A single aspartate stands out on the β-sheet at this site, its charge set among threonines, leucines and alanines, with a pair of lysines off to one side. It belongs to the target, an acyl dehydratase from Burkholderiaceae, and the binder is an antibody Fv. Nothing here has been tested at the bench: structures and effects on binding are all a model's predictions.

Target sequence: MGKIVSVGETFSATHSFTPESIRHFATLASDHNPLHHDADYAADSRFGGLIASGTQQMSYLASLLATHYAKTAQPLGLEFDMKLKKAVHAGDDIRVAWTVTSATWKDKLGGDIVTLDGLATNQRGEPVIAATAKILVCPRAA

Starting design: VH: EVQLVESGGGLVQPGGSLRLSCAASGFTIDEIIMTWVRQAPGKGLEWVSVIGGEDKIYYADSVKGRFTISRHNSKNTLFLQMNSLRAEDTAVYYCARDMVPGLINVWGQGTTVTVSS VL: DIQMTQSPSSLSASVGDRVTITCRASQSNGNALNWYQQKPGKAPKLLIFADDFLATGAPSRFSGSGSGTDFTLTISSLQPEDFATYYCQQFDSGLPLTFGQGTKLEIK

Structure prediction before any mutation:
Amino acid sequence: MGKIVSVGETFSATHSFTPESIRHFATLASDHNPLHHDADYAADSRFGGLIASGTQQMSYLASLLATHYAKTAQPLGLEFDMKLKKAVHAGDDIRVAWTVTSATWKDKLGGDIVTLDGLATNQRGEPVIAATAKILVCPRAA
Amino acid sequence: EVQLVESGGGLVQPGGSLRLSCAASGFTIDEIIMTWVRQAPGKGLEWVSVIGGEDKIYYADSVKGRFTISRHNSKNTLFLQMNSLRAEDTAVYYCARDMVPGLINVWGQGTTVTVSS
Amino acid sequence: DIQMTQSPSSLSASVGDRVTITCRASQSNGNALNWYQQKPGKAPKLLIFADDFLATGAPSRFSGSGSGTDFTLTISSLQPEDFATYYCQQFDSGLPLTFGQGTKLEIK
């Protein structure tokens, strides 16, 4: 089996950040920082309102890789490098996107080692996460 | 692999017209943010036009009313119709794809347009 | 419109030198600044995105810094393949793209 991932492939998704989704994610992630739970506390902060856990937007960006490649293959995350650039506020819409920058078939692994550049942006076009990833993408078992 | 291949450049007289094509391979161009950028001889990069999702279109002021960006999804091809050409339109024209609005991550190799009497 | 001004317009340097190129926006709009490298006769290539994040495949000797209106590209130890023209670029939410005029880096 040969190379299955195309260099230059780009894919994206959009996520709305509501107060309810922010509180729900923070609770699920065991993040008890009141900036993610208590609107009055957050309003008095330097952020001026409820903000998402950093792990929420990171998770949406990372999970896009799994969702995209799981349609036709078996993806496995290997490395992520992420820089959080701006807070995400309740009411924001965040676009998460990846582009494949290299893909190399590895016989020993039975799949492509893939590197990608990633970006998450808010509705004003401002970056909230810049990232790279390395993943393994294997064909589905016959 | 993803590729963008421009064609349709050439020599044309002032006032003339040309249609540039950009054939995309390795991805489908529908709903993708596609951009034209030009570079006059010995000069820097100048944005020309973009077509985005939901076919939102923008033009640089220098070409507005003279150039038309379009895409033909069944041919997987981006076009730039250039009318009323002027000497200052002389440039290499690059087709490009944005990862997100404002971040170009794939470039073609360009096609040369020369506008000369 | 946002205008992007690069300094210097051109620069001569030797292999091994530390090189700094600056980019100034006429106003801040909160959008990220990107850096592209272009070799003669070639299309530009993305080098740095989101002000300071190194694109995959770009050498680690390149770094970006800055925010607001003032941005810097640094090459820590210049290599022969780094002689090129460098462009900064920012997205204006009302207009898609603005490029700096370029900085040509030549062999001394």
């Amino acid at each position: 089996m040969g190379k299955i991932v195309s260099v230059g492939e780009t894919f994206s998704a959009t996520h709305s950040f509501t107060p309810e989704s922010i509180r729900h994610f923070a609770t699920l992630a065991s993040d008890h920082n009141p900036l993610h739970h208590d609107a009055d506390y957050a309003a008095d902060s330097r952020f001026g309102g409820l903000i998402a856990s950093g792990t929420q937007q990171m998770s949406y960006l990372a999970s896009l890789l799994a969702t995209h490649y799981a349609k036709t293959a078996q993806p496995l995350g290997l490395e992520f490098d992420m820089k959080l650039k701006k807070a995400v506020h309740a009411g924001d819409d965040i676009r998460v996107a990846w582009t494949v920058t290299s893909a190399t078939w590895k016989d020993k692994l039975g799949g492509d080692i893939v590197t990608l550049d990633g970006l998450a942006t808010n509705q004003r076009g401002e970056p909230v996460i810049a990232a790279t990833a390395k993943i393994l993408v294997c064909p589905r078992a016959a | 692999e993803v590729q963008l291949v421009e064609s349709g450049g050439g020599l044309v007289q002032p006032g003339g017209s040309l249609r540039l094509s950009c054939a995309a391979s390795g991805f489908t161009i529908d709903e993708i943010i596609m951009t034209w950028v030009r570079q006059a001889p010995g000069k820097g990069l100048e944005w020309v036009s973009v077509i985005g999702g939901e076919d939102k279109i923008y033009y640089a002021d220098s070409v507005k009313g003279r150039f038309t960006i379009s895409r033909h999804n069944s041919k997987n091809t981006l076009f730039l119709q250039m009318n009323s050409l002027r000497a200052e339109d002389t440039a290499v024209y690059y087709c490009a794809r944005d990862m997100v609005p404002g971040l170009i991550n794939v470039w073609g190799q360009g096609t040369t347009v020369t506008v000369s009497s | 419109d946002i205008q992007m001004t690069q300094s210097p317009s051109s620069l001569s340097a030797s292999v091994g030198d530390r090189v700094t190129i600056t980019c100034r926006a006429s106003q801040s709009n909160g959008n990220a600044l990107n850096w592209y490298q272009q070799k003669p006769g070639k299309a530009p290539k993305l080098l740095i995105f989101a002000d300071d994040f190194l694109a995959t495949g770009a050498p680690s000797r390149f770094s970006g810094s800055g925010s607001g209106t003032d941005f810097t590209l640094t090459i820590s130890s210049l290599q022969p393949e780094d002689f090129a023209t460098y462009y900064c670029q920012q997205f204006d939410s009302g207009l898609p793209l603005t490029f700096g005029q370029g900085t040509k880096l030549e062999i001394k």

Numbering runs sequentially along each chain. Binder residues carry H: for the heavy chain or L: for the light chain, and target residues have no prefix.

The aspartate is D117. In the starting model, L:T56 of CDR-L2 hydrogen-bonds to it, while L:D52 in the same loop pairs with the lysines, K83 and K85. H:M99 of CDR-H3 lies across A97, W98, G118 and L119, and the first residues of the heavy chain meet the target around K3, V7 and G8. Each trial mutates the incumbent, the best design so far, and is compared with it.

## Trial 1: L:G30D + L:L54I

The way I read the prediction, L:G30D + L:L54I is a loss for binding. L:G30 in CDR-L1 only grazes K86, E126 and P127, and an aspartate there brings negative charge close to E126. Repulsion is a plausible cause, as is losing glycine's flexibility. Position 54 in CDR-L2 brushes T132 with either side chain. New CDR-L3 contacts with L119, P127 and R124 do not compensate, and the starting design stays.

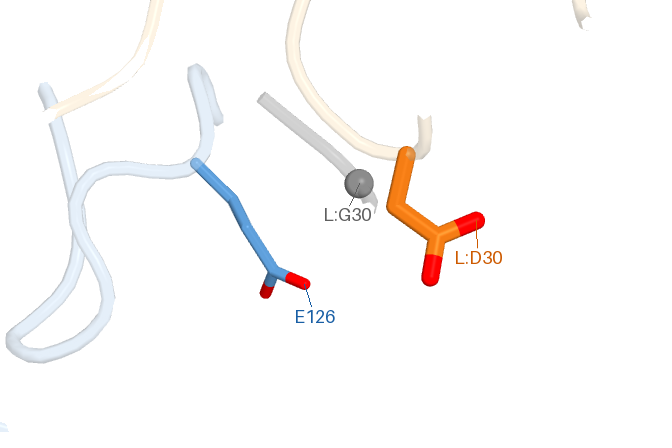
L:G30D near E126, with the old side chain gray, the new one orange and target residues blue. Throughout, dashed lines are the polar contacts of just the one model drawn; a bond that most other predictions lack is treated as absent in the text.

## Trial 2: H:V100E + L:F53L

Set against the incumbent, H:V100E + L:F53L is predicted to bind far worse. H:V100 in CDR-H3 rests on L119, and the L:F53 ring in CDR-L2 covers D81, K83 and A130 through T132. The variant cannot be placed reliably, so its contacts are unknown. A charged glutamate would make a poor neighbour for L119, but the two mutations cannot be separated.

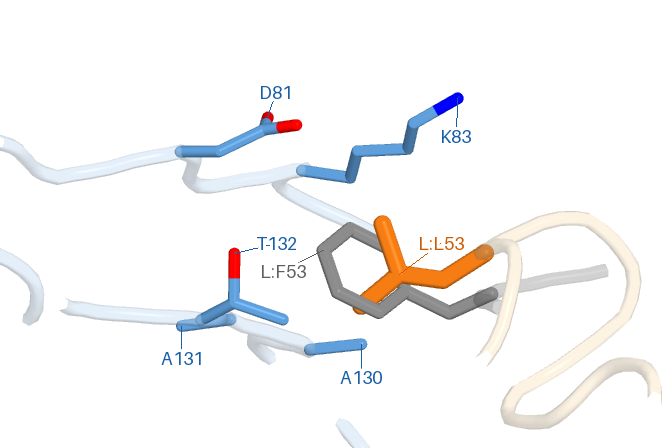
L:F53L with D81, K83, A130, A131 and T132.

## Trial 3: L:F53D + L:T56H

According to the prediction, L:F53D + L:T56H makes the binder much worse at holding the target. No dependable binding mode emerges. Aspartate puts charge where the ring lay near the acidic D81. Histidine replaces a small threonine that hydrogen-bonds to both T101 and D117 and fits against T132. Either could account for the loss.

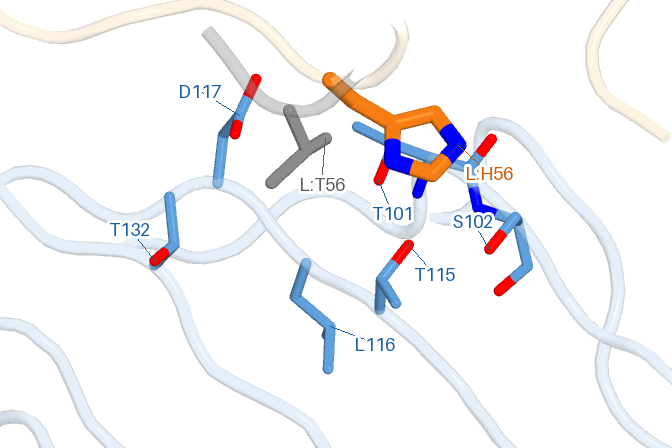
L:T56H laid onto the earlier design's pose, with T101, T115, D117 and T132.

## Trial 4: H:P101Y + L:A55R + L:T56Y

The H:P101Y + L:A55R + L:T56Y change badly hurts predicted binding. H:P101 in CDR-H3 only skims R95, and L:A55 in CDR-L2 only skims D117. Arginine might seem a natural partner for that aspartate, but it arrives with a tyrosine next door, and the model finds no convincing complex. Crowding around D117 is one possible reading.

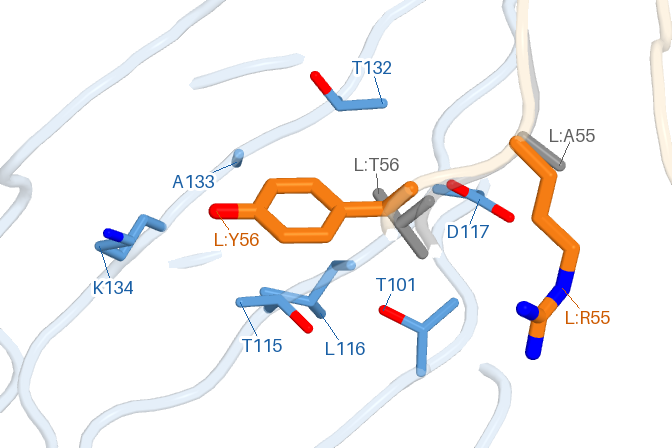
L:T56Y and L:A55R with T101, T115, D117, T132 and K134.

## Trial 5: H:I33D + L:T56Y

As I read the model, H:I33D + L:T56Y is a large loss for binding. The placement is again uncertain. H:I33 in CDR-H1 has no steady target contact, though it could support the antibody's own loops. Suspicion falls more on losing L:T56, since tyrosine has a hydroxyl but holds it much farther from the backbone than threonine does.

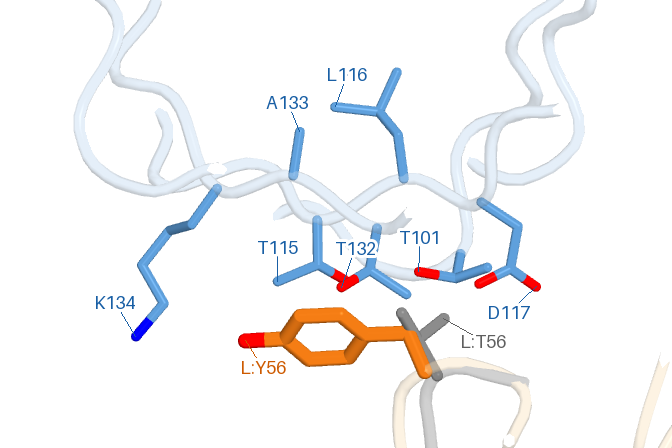
L:T56Y with T101, T115, D117, T132 and K134.

## Trial 6: L:D51G + L:F53G

Beside the incumbent, L:D51G + L:F53G shows far inferior predicted binding. L:D51 has only a glancing contact with K85, whereas L:F53 covers a broad patch. The variant has no trustworthy pose. The glycines remove both side chains and may also loosen CDR-L2 on either side of L:D52, which has to reach the lysines.

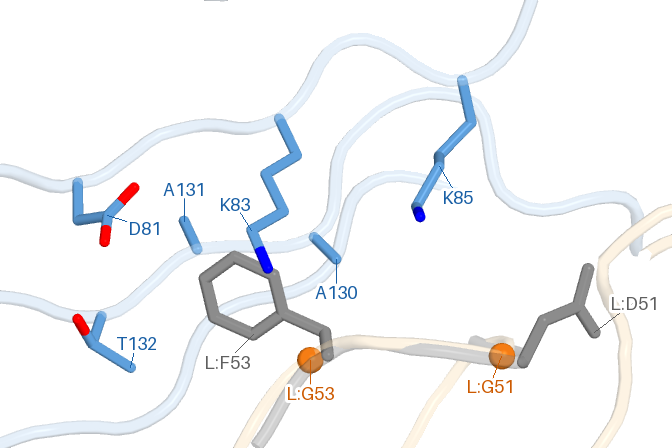
L:F53G and L:D51G with D81, K83, K85 and A130 through T132.

## Trial 7: L:N31R + L:A32G

The prediction is that L:N31R + L:A32G makes the binder better at holding the target. In CDR-L1, L:N31 only brushes the loop from R124 to E126, while the longer arginine hydrogen-bonds to the backbone of R124. Its charge may also suit the nearby E126. Glycine gives up most of the contact L:A32 had with P127, and H:N105 gains a hydrogen bond to T10. Neither mutation can claim sole credit, and both enter the incumbent.

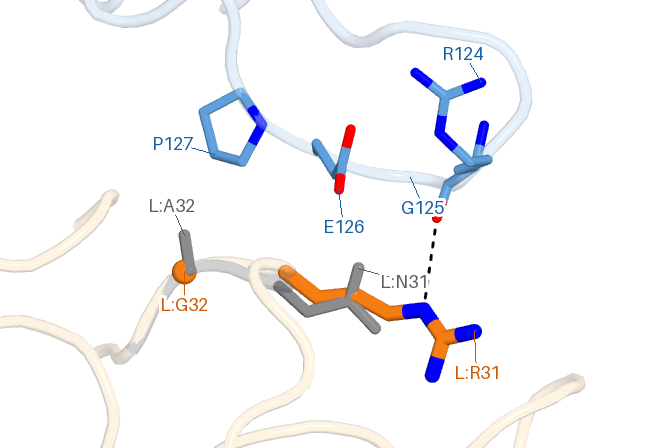
L:N31R and L:A32G with R124, G125, E126 and P127.

## Trial 8: L:R31Y + L:D52G + L:A55I

The L:R31Y + L:D52G + L:A55I change sharply weakens modelled binding. It removes the arginine that reaches R124, deletes the carboxylate that pairs with K83 and K85, and adds a bulky nonpolar group beside D117. Each is a plausible cost, and without a reliable structure they cannot be ranked.

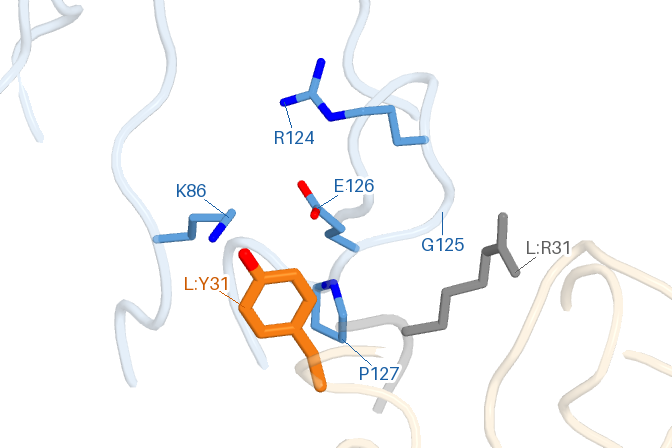
L:R31Y laid onto the earlier design's pose, with K86 and R124 through P127.

## Trial 9: L:G32P + L:F53I

To my eye, the model makes L:G32P + L:F53I a large loss for binding. Proline restores close contact with P127. Isoleucine keeps K83 and A130 but gives up D81, A131 and T132. Nearby, L:F49 loses A130 and L:A50 loses P127. The smaller footprint may matter, or the rigid proline may distort CDR-L1.

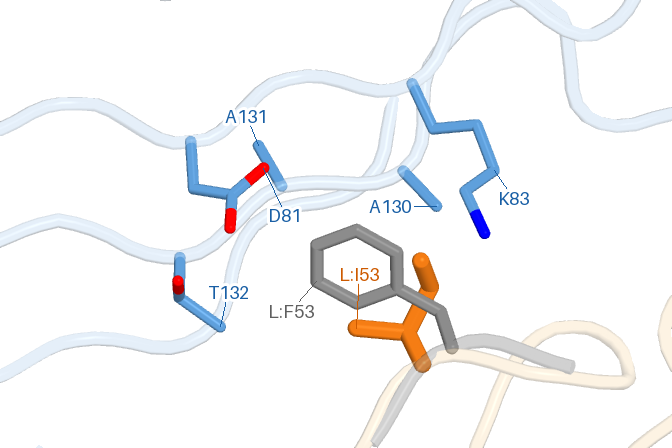
L:F53I with D81, K83, A130, A131 and T132.

## Trial 10: H:L103V + L:D52Q

Compared with the incumbent, H:L103V + L:D52Q is expected to bind far less well. H:L103 in CDR-H3 has only slight contact with L119, so L:D52 is the likelier source of trouble. Glutamine can hydrogen-bond but lacks the charge for salt bridges to K83 and K85. The model cannot settle on a pose, so this remains an inference.

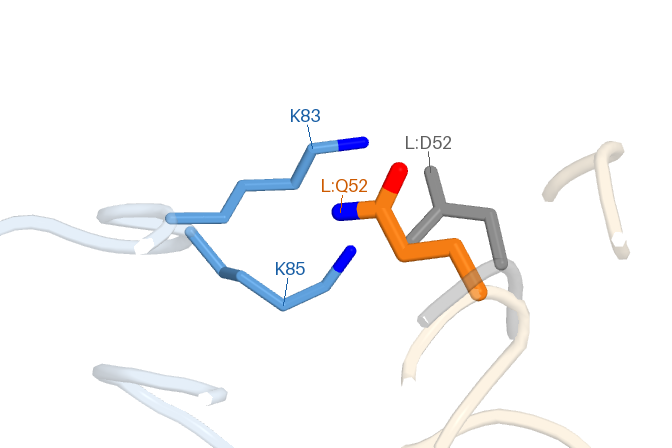
L:D52Q laid onto the earlier design's pose, with K83 and K85.

## Trial 11: H:I32D + H:N105V + L:F53V

According to the model, H:I32D + H:N105V + L:F53V improves the binder's hold on the target. Position 32 in CDR-H1 has no steady contact before or after. In CDR-H3, H:V105 trades the asparagine's hydrogen bonds to T10 and T99 for nonpolar contact with T99. H:R97 loses a hydrogen bond to T10 but now leans against it, and H:M99 spreads onto both threonines, whose methyl groups suit such packing.

L:V53 keeps just K83 and A130, as isoleucine did in trial 9, and the same neighbouring light-chain contacts disappear. The ring is therefore dispensable in this setting, which shifts suspicion in trial 9 toward the proline. All three mutations are carried forward.

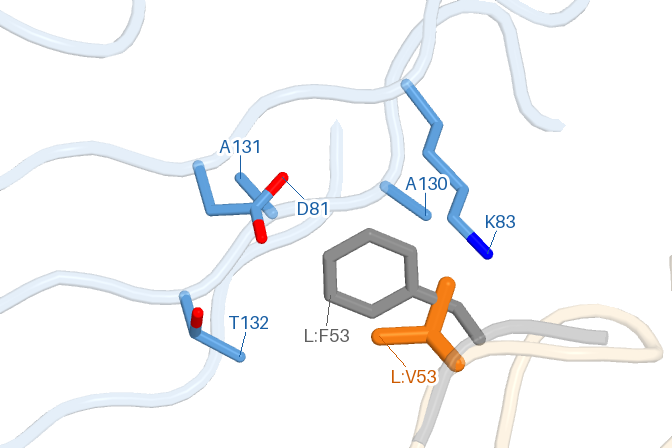
L:F53V with D81, K83, A130, A131 and T132.

## Trial 12: H:R97K + L:L54Q + L:A55V

The H:R97K + L:L54Q + L:A55V change is roughly neutral for predicted binding. At the base of CDR-H3, arginine hydrogen-bonds to the backbone of G8 and T10, while lysine bonds only to T10. L:Q54 and L:V55 make only light contacts around D117, and H:M99 shifts from D117 to L119. Small gains and losses may cancel, and the incumbent stays.

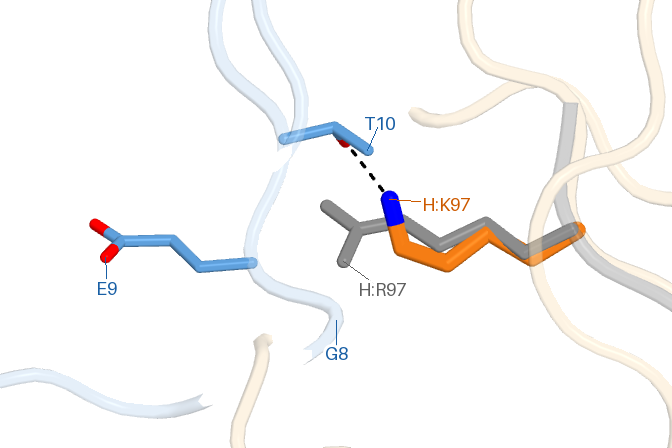
H:R97K with G8, E9 and T10.

## Trial 13: H:I29L + H:V100T

My reading of the prediction is that H:I29L + H:V100T is a non-event for binding. Position 29 in CDR-H1 stays out of steady contact. H:V100 by now only grazes L119 and its neighbours, and the similarly shaped threonine settles against L119. H:M99 again exchanges D117 for L119 and gains a backbone hydrogen bond to R95. These contacts bring no clear benefit, and neither mutation is kept.

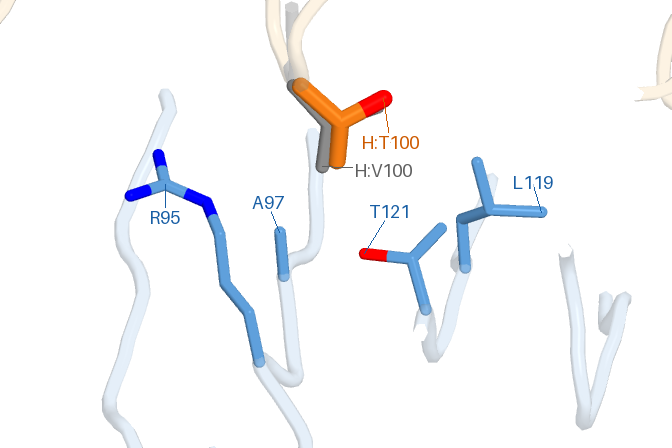
H:V100T with R95, A97, L119 and T121.

## Trial 14: H:P101I + L:G30R + L:D52A

Set against the incumbent, H:P101I + L:G30R + L:D52A has inferior predicted binding. Alanine loses the salt bridges to K83 and K85 and a backbone hydrogen bond to K83, the most evident cost. H:I101 loses touch with R95, and L:R30 only skims E126 and P127 without forming a salt bridge. Added heavy-chain contacts with E9 and R95 do not make up the difference.

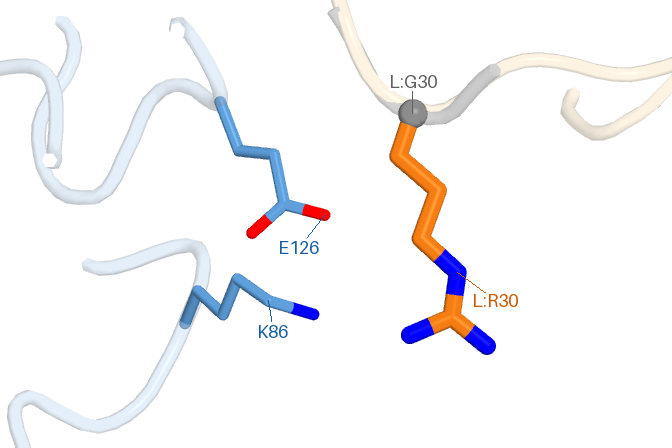
L:G30R with K86 and E126.

## Trial 15: H:E31N + H:D55T

By the prediction, H:E31N + H:D55T leaves the binder no better or worse at holding the target. The mutations remove negative charges from CDR-H1 and CDR-H2, but neither position contacts the target steadily in either form. That probably explains the indifference, and the incumbent is unchanged.

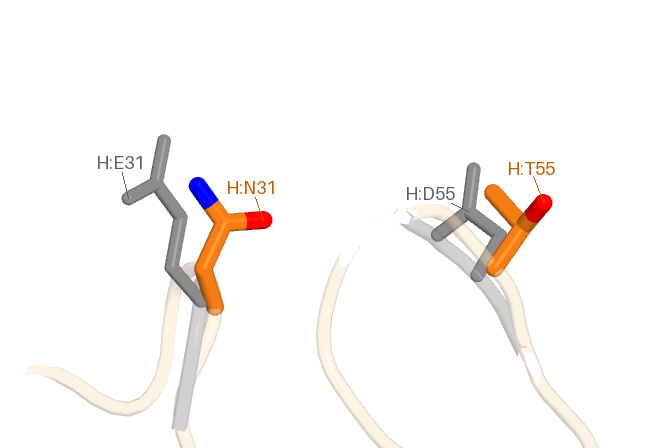
H:E31N and H:D55T, with no target residue close enough to be drawn.

## Trial 16: L:A55S + L:L95G

The L:A55S + L:L95G change helps predicted binding. Where alanine only brushed D117, serine hydrogen-bonds to it, adding a partner beside L:T56 with very little extra bulk. H:M99 also gains contact with L119. Position 95 in CDR-L3 has no steady target contact either way, so serine is the more direct explanation, though glycine could act through loop shape. Both mutations are kept.

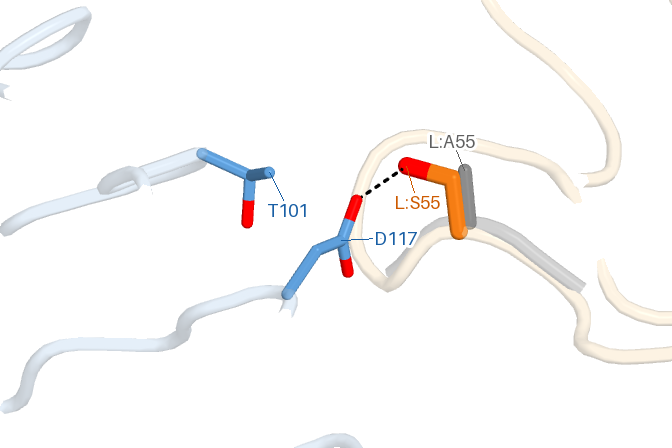
L:A55S with T101 and D117.

## The resulting design

The trial 16 variant is the best overall, with a confidently modelled interface and predicted binding far better than the start. It carries H:I32D + H:N105V + L:N31R + L:A32G + L:F53V + L:A55S + L:L95G.

Final design: VH: EVQLVESGGGLVQPGGSLRLSCAASGFTIDEDIMTWVRQAPGKGLEWVSVIGGEDKIYYADSVKGRFTISRHNSKNTLFLQMNSLRAEDTAVYYCARDMVPGLIVVWGQGTTVTVSS VL: DIQMTQSPSSLSASVGDRVTITCRASQSNGRGLNWYQQKPGKAPKLLIFADDVLSTGAPSRFSGSGSGTDFTLTISSLQPEDFATYYCQQFDSGGPLTFGQGTKLEIK

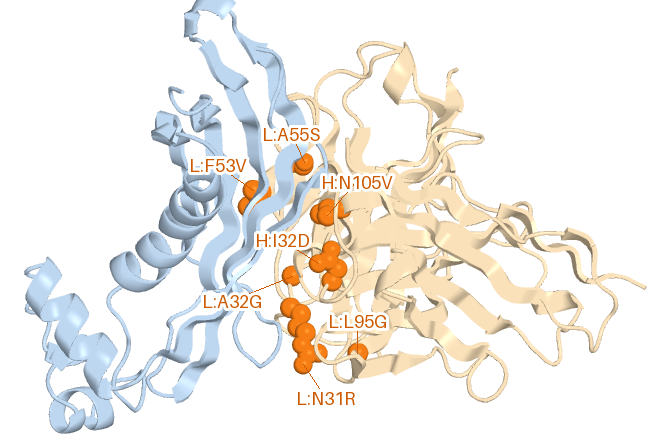
The whole final complex, with the target pale blue, the binder pale orange and side chains that differ from the start as orange spheres.

## What this target wants

The predictions favor small hydroxyl side chains facing D117, namely L:S55 and L:T56, and a carboxylate at L:52 facing K83 and K85. Between these polar anchors, a compact nonpolar L:V53 suffices against K83 and A130. They also favor L:R31 reaching the backbone of R124, with glycine beside it.

On the heavy chain, the favored arrangement has nonpolar H:M99 and H:V105 on the sheet around T99, with the methionine extending to T10 and L119. A basic residue at H:97 bonds to the strand at T10. H:E1 and H:V2 contact the region from K3 to G8 in both the starting and final models, but are never varied.

The predictions argue against removing the charge at L:52, putting a ring at L:56, or making L:55 bulky. Charged residues at L:30 or H:100, proline at L:32, and glycine or aspartate at L:53 also appear only in poorer designs. Every trial combines mutations, so these preferences are inferences, firmest where they recur, as at L:52 and L:56.